Student: The target is a KTSC domain containing protein, with this sequence: MAHYAYLQNQIVVDIIVGKDENELIDGLDPETYYAIGTPYTVKRTSYNGRIRYNYAGIGYVYDSIRDAFIPPKCHDEAVIDEATCRWTCANSDHDVVFPE

The starting minibinder is: GLRVTMTARILDDGNIMVEFVIEIDDDDVSADEVMARVEKLAAKFKKKTGIDLEVSATEFLDEDGKKRFHVTARAKDGRPVFFSTRVR

Folding the sequences together gives this model.
Amino acid sequence: MAHYAYLQNQIVVDIIVGKDENELIDGLDPETYYAIGTPYTVKRTSYNGRIRYNYAGIGYVYDSIRDAFIPPKCHDEAVIDEATCRWTCANSDHDVVFPE
Amino acid sequence: GLRVTMTARILDDGNIMVEFVIEIDDDDVSADEVMARVEKLAAKFKKKTGIDLEVSATEFLDEDGKKRFHVTARAKDGRPVFFSTRVR
């Protein structure tokens, strides 16, 4: 099985479980097939990091240049880390960790 | 065992991003156990921020067929909450 992100204006609005990327559905690849009848673009996302940067989350933006699902930018001054396609921020005060 | 942590980040527009990290030592973990943990985290978040999150946990299979959990979150006041789940 594989996972697919539904995109509205490049923003992830839903994630589904679907057929493996190598399976054709009515002669179509799954990204094409799952988009039929919807206003959305569909892009495969990988929980185990097999393709594209980052497993999609709701509200992530798909960046077609980096081929990445990028989380929301925390600050105007944040800079993308090209190795991870996640934001780096000099101010870690904004991350509040709630352990069990 | 099971360990769940939540990282919350406040975005410049005031919206909240939450990321749940779920660590599972064995295959016996159920969605009910994960749900109990995330409800406790939501209570800690409410105590610290005043924001009441509705959370849920659902089971899914990853690409290797291993049991994993998604956690969803929404704010009762309707503000946008961005959420994701990772496993260690």
């Amino acid at each position: 099985m594989a996972h697919y992100a539904y995109l509205q204006n490049q923003i992830v609005v839903d994630i589904i479980v679907g057929k493996d990327e190598n399976e054709l559905i009515d002669g179509l690849d799954p990204e094409t097939y799952y988009a039929i009848g919807t206003p959305y673009t569909v892009k495969r996302t990988s929980y185990n990091g097999r393709i594209r940067y980052n497993y999609a989350g709701i509200g992530y933006v798909y960046d077609s240049i980096r081929d990445a699902f990028i989380p929301p930018k925390c600050h105007d001054e944040a800079v993308i880390d090209e190795a991870t396609c996640r934001w780096t921020c000099a101010n870690s005060d904004h991350d509040v960790v709630f352990p069990e | 065992g099971l360990r769940v942590t939540m990282t919350a980040r406040i975005l410049d527009d005031g919206n909240i991003m939450v990321e749940f990290v779920i660590e599972i030592d064995d295959d016996d973990v159920s969605a009910d156990e994960v749900m109990a943990r995330v409800e406790k985290l939501a209570a800690k978040f409410k105590k610290k921020t005043g924001i009441d999150l509705e959370v849920s946990a659902t089971e899914f299979l990853d690409e290797d067929g291993k049991k994993r959990f998604h956690v969803t979150a929404r704010a009762k006041d309707g503000r946008p909450v961005f959420f994701s789940t990772r496993v260690r």

Tutor: Every structure and binding outcome here is a computed prediction, and nothing has been measured.

Student: Would K44E/L61V/E63F hurt how this binder sticks to the target?

Tutor: Yes, it's predicted to hurt, and no reliable complex emerges. Originally, the binder's K44 hydrogen-bonds to the backbone of target P99 and E100, and its L61 rests against target M1. Its loop residue E63 hydrogen-bonds to target S46, Y47 and N48. Phenylalanine cannot make those side-chain bonds, though any of the changes could be responsible.

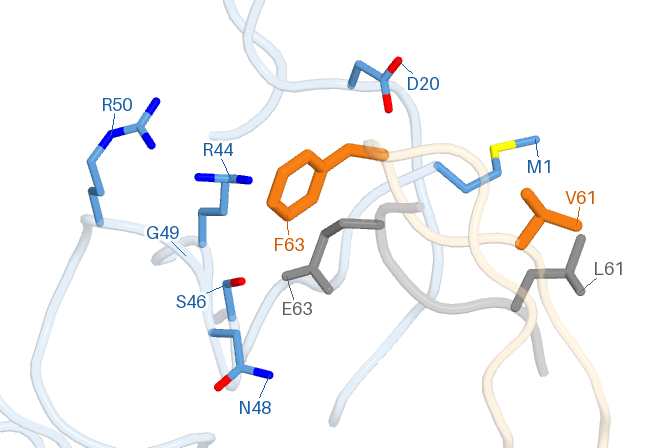
Binder changes E63F and L61V near target M1, S46, N48 and R50, with old side chains gray, new ones orange and target residues blue. The close-ups each come from a single predicted structure, whose polar contacts are dashed; only those that persist from model to model count as bonds in the text.

Student: Does the R9Y/E63G variant outperform the current lead?

Tutor: No, it's predicted to underperform badly, with no dependable pose. Tyrosine gives up the charge behind binder R9's salt bridge to target D95, and glycine removes E63's side chain altogether.

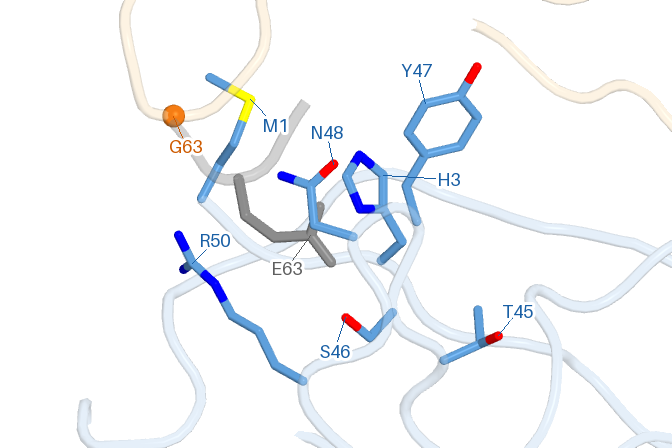
E63G, laid onto the earlier pose, near target S46, Y47 and N48.

Student: So if I introduce E63Y/S84F, does binding go down?

Tutor: Yes, predicted binding drops sharply, and the binder's placement is uncertain. Its S84, on the fifth strand, had hydrogen-bonded to target Y60. Both changes put bulky rings at polar contacts, which may be the trouble.

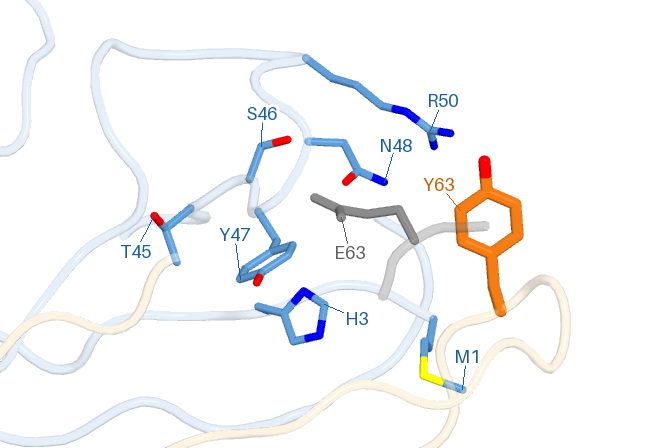
E63Y, laid onto the earlier pose, beside target H3, S46, Y47 and N48.

Student: Is the binder worse after I10V/D64E?

Tutor: Yes, it's expected to bind worse, without a trustworthy pose. Binder I10 had no steady target contact, while D64 bonded to target N48 and R50. Glutamate keeps the charge but may reach too far, or the smaller valine may unsettle the fold.

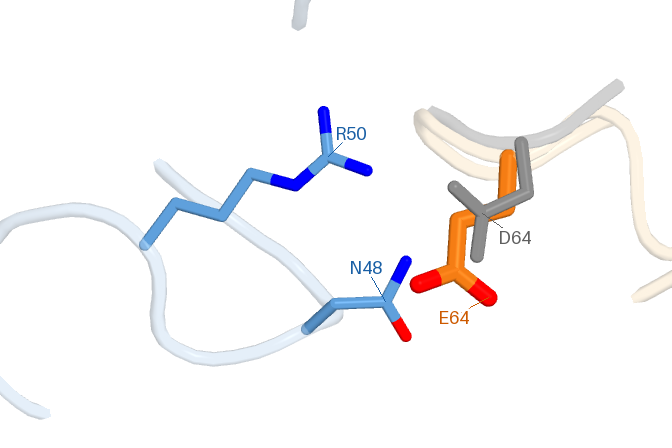
D64E with target N48 and R50.

Student: Up, down, or flat: binding after L11M/L41H/F82Y?

Tutor: Flat, as modelled, so the starting design stays the lead. Binder M11 shifts from target P72 to C74. The new H41 still packs against target F98 and adds a hydrogen bond to its backbone, while Y82 keeps target P72 but loses G59. The salt bridge from binder E19 to target R86 also goes, so gains and losses may cancel.

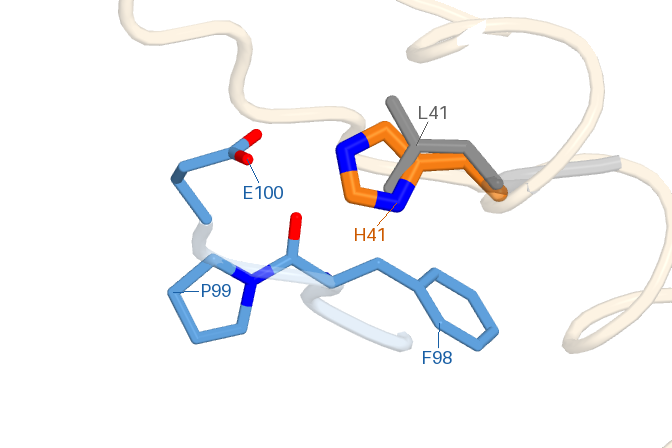
L41H near target F98, P99 and E100, with the old binder laid onto the new pose.

Student: Briefly: K44R/F83Y and binding?

Tutor: The pair improves predicted binding and becomes the current lead. On the binder's helix, R44 still lies against target F98 and bonds to the backbone of P99, but loses lysine's bond to E100. Binder Y83 pairs its backbone with target I58 and packs against it, as phenylalanine did. These contacts don't explain the gain.

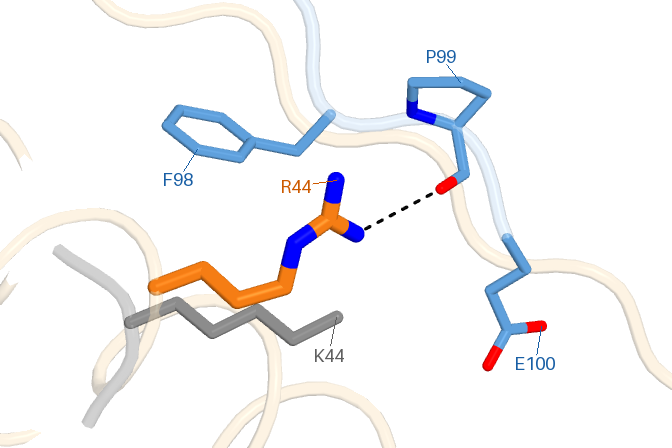
K44R beside target F98, P99 and E100.

Student: Would E19W/E63D hurt binding?

Tutor: Yes, it's predicted to hurt a lot, leaving no convincing complex. Tryptophan cannot replace binder E19's salt bridge to target R86. Aspartate keeps E63's charge but is a carbon shorter, perhaps too short to reach target S46 and N48.

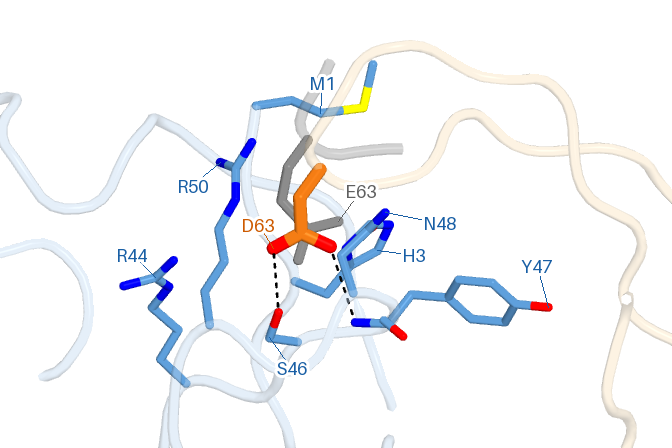
E63D near target S46, Y47, N48 and R50.

Student: Does M17F/T49L/F82M outperform the current lead?

Tutor: No, it underperforms in the prediction. Binder F17 keeps target P71 and P72 and adds Y60, M82 retains its contacts with target I58, G59 and P72, and position 49 still has no steady partner. Elsewhere, binder L61 and E63 lose touch with target M1 and H3, which may outweigh the additions.

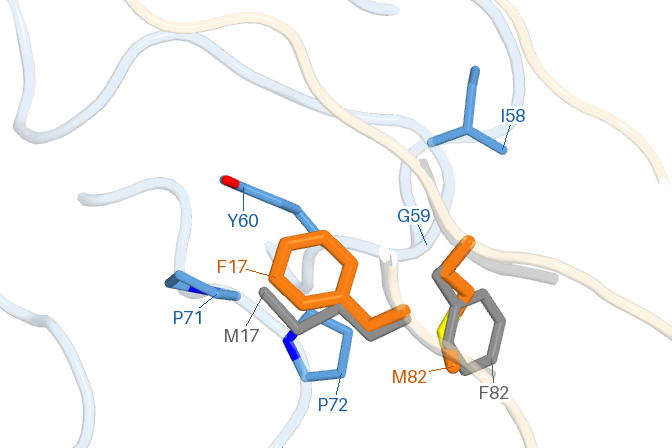
F82M and M17F with target I58, G59, Y60, P71 and P72.

Student: So if I introduce L41Y/D62K/S84V, does binding go down?

Tutor: Yes, computed binding falls steeply, and no pose is well supported. Binder L41 had packed against target F98, and D62 against target N48. Lysine reverses a charge beside the binder's acidic loop, and valine lacks the hydroxyl S84 offered target Y60. Either could matter, as could the bulkier tyrosine.

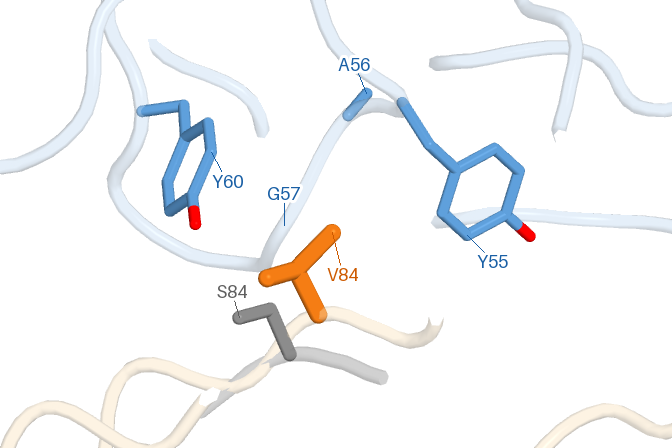
S84V near target Y55, G57 and Y60.

Student: Is the binder worse after L41M/F45W/T85F?

Tutor: Yes, it's predicted to bind much worse. Binder M41 and W45 keep target F98 and add E100 and V96, respectively. Binder F85 packs against target Y55, which threonine only grazed, but binder H70 loses its hydrogen bond and packing there. The new ring may displace a more useful contact.

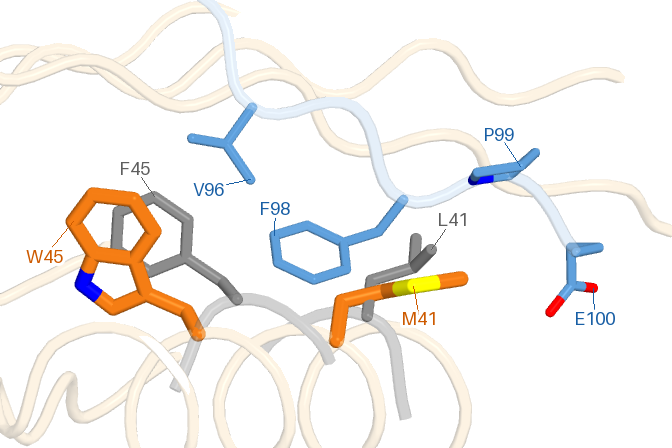
L41M and F45W with target V96, F98, P99 and E100.

Student: Up, down, or flat: binding after R9I/F45Y/E63G?

Tutor: Far down in the prediction, with no settled pose. Isoleucine cannot form binder R9's salt bridge to target D95, tyrosine adds a polar group where F45 met target F98, and glycine again strips away E63's side-chain bonds.

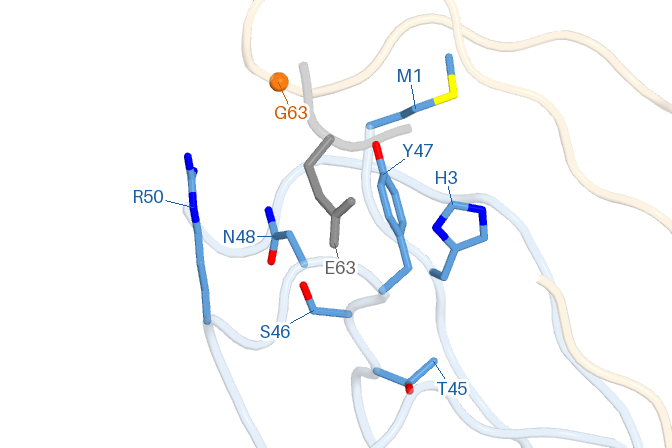
E63G near target H3, S46, Y47 and N48.

Student: Briefly: R3I/T85G and binding?

Tutor: The pair severely impairs predicted binding. Binder R3 only brushed target E100, and isoleucine finds no steady contact. Binder position 85 remains marginal, yet H70 again loses target Y55. Since both phenylalanine and glycine at 85 accompany that loss, threonine, which suits strands, may help hold this region in shape.

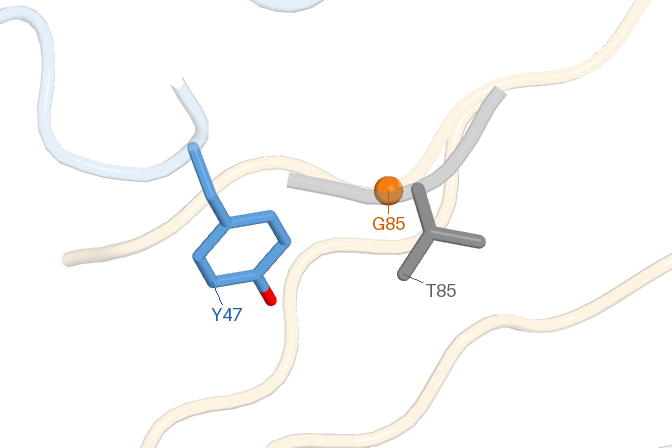
T85G with target Y47.

Student: Would F45Y/R86H hurt binding?

Tutor: Yes, it's expected to hurt considerably. Histidine eases the like-charge pairing of binder R86 with the target's own R86, but makes only glancing contacts. Binder Y45 loses phenylalanine's packing on target F98, perhaps because its hydroxyl suits that greasy spot poorly. Binder D12 also leaves target H75.

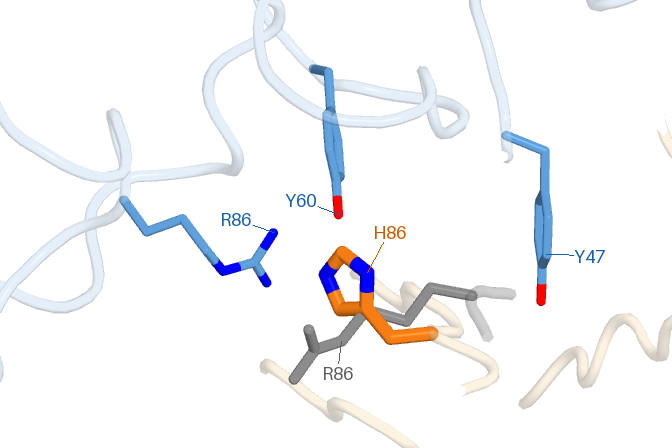
Binder R86H near target Y47, Y60 and R86.

Student: Does D12E/E63I outperform the current lead?

Tutor: No, it's predicted to fall far short, with no credible pose. Binder D12 sat against target H75, near the acidic D76, and a longer acid might worsen that repulsion. Isoleucine at 63 has no polar side chain to offer target S46 and N48.

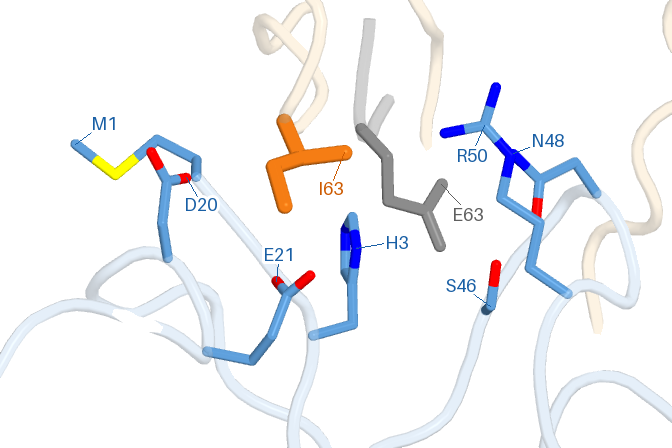
E63I near target H3, S46, N48 and R50.

Student: So if I introduce V4I/A8V/V87P, does binding go down?

Tutor: No, predicted binding rises greatly, making this the current lead. Binder I4 keeps valine's contacts with target E100 and adds a backbone-to-backbone hydrogen bond. Binder V8 retains the backbone pairing with target V96, and P87 still packs against target Y47. Valine favors strands more than alanine does, and proline may stiffen the tail, but no change can be credited alone. Binder H70 loses its packing on target Y55 while keeping the hydrogen bond.

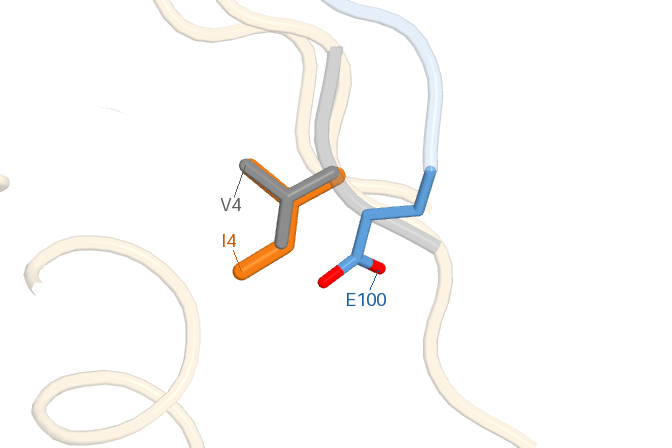
V4I with target E100.

Student: Is the binder worse after R9Y/E63Y?

Tutor: Yes, it's modelled as far worse, with no reliable complex. Binder R9 had hydrogen-bonded to target H94 and formed a salt bridge with D95, while E63 bonded to target S46, Y47 and N48. Tyrosines probably cannot reproduce these charged, closely fitted contacts.

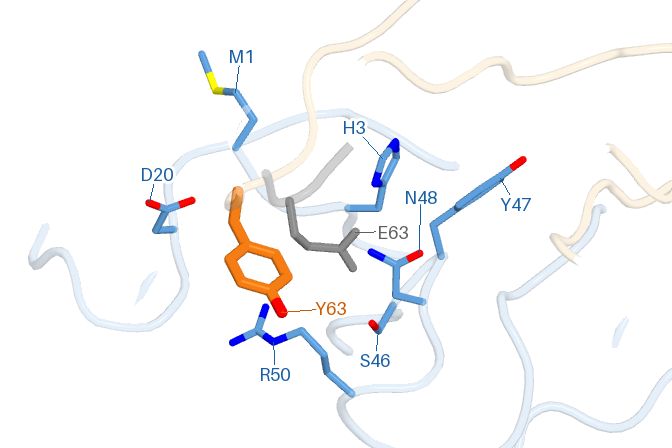
E63Y near target H3, S46, Y47, N48 and R50.

Student: Which design is best overall?

Tutor: The one carrying K44R/F83Y and V4I/A8V/V87P, which has a confident interface and is predicted to bind far better than the start: GLRITMTVRILDDGNIMVEFVIEIDDDDVSADEVMARVEKLAARFKKKTGIDLEVSATEFLDEDGKKRFHVTARAKDGRPVFYSTRPR

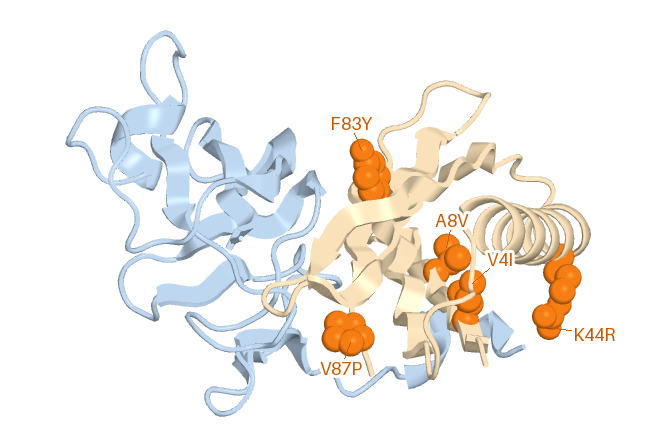
The final complex, with the target pale blue, the binder pale orange and side chains that differ from the start as orange spheres.

Student: What does this target want from a binder?

Tutor: The predictions favor backbone pairing in two places: binder I4, M6 and V8 along target E100, F98 and V96, and binder Y83 against target I58. They favor hydrophobic packing around target F98, from binder M6, L41 and F45 with R44 alongside, and over target P71 and P72, from binder M17 and F82.

Among polar contacts, they favor binder glutamate at 63 for the target's S46 to N48 loop, arginine at 9 for target D95, and acids at 19 and 64 for target R86 and R50. They also favor hydrogen bonds from binder H70 and S84 to target Y55 and Y60, with threonine kept at 85.

They argue against replacing binder E63, R9 or S84, or putting tyrosine at 45. Every variant altering E63 lost a dependable pose, even with aspartate. Changes always came in groups, however, so each single-position preference remains an inference.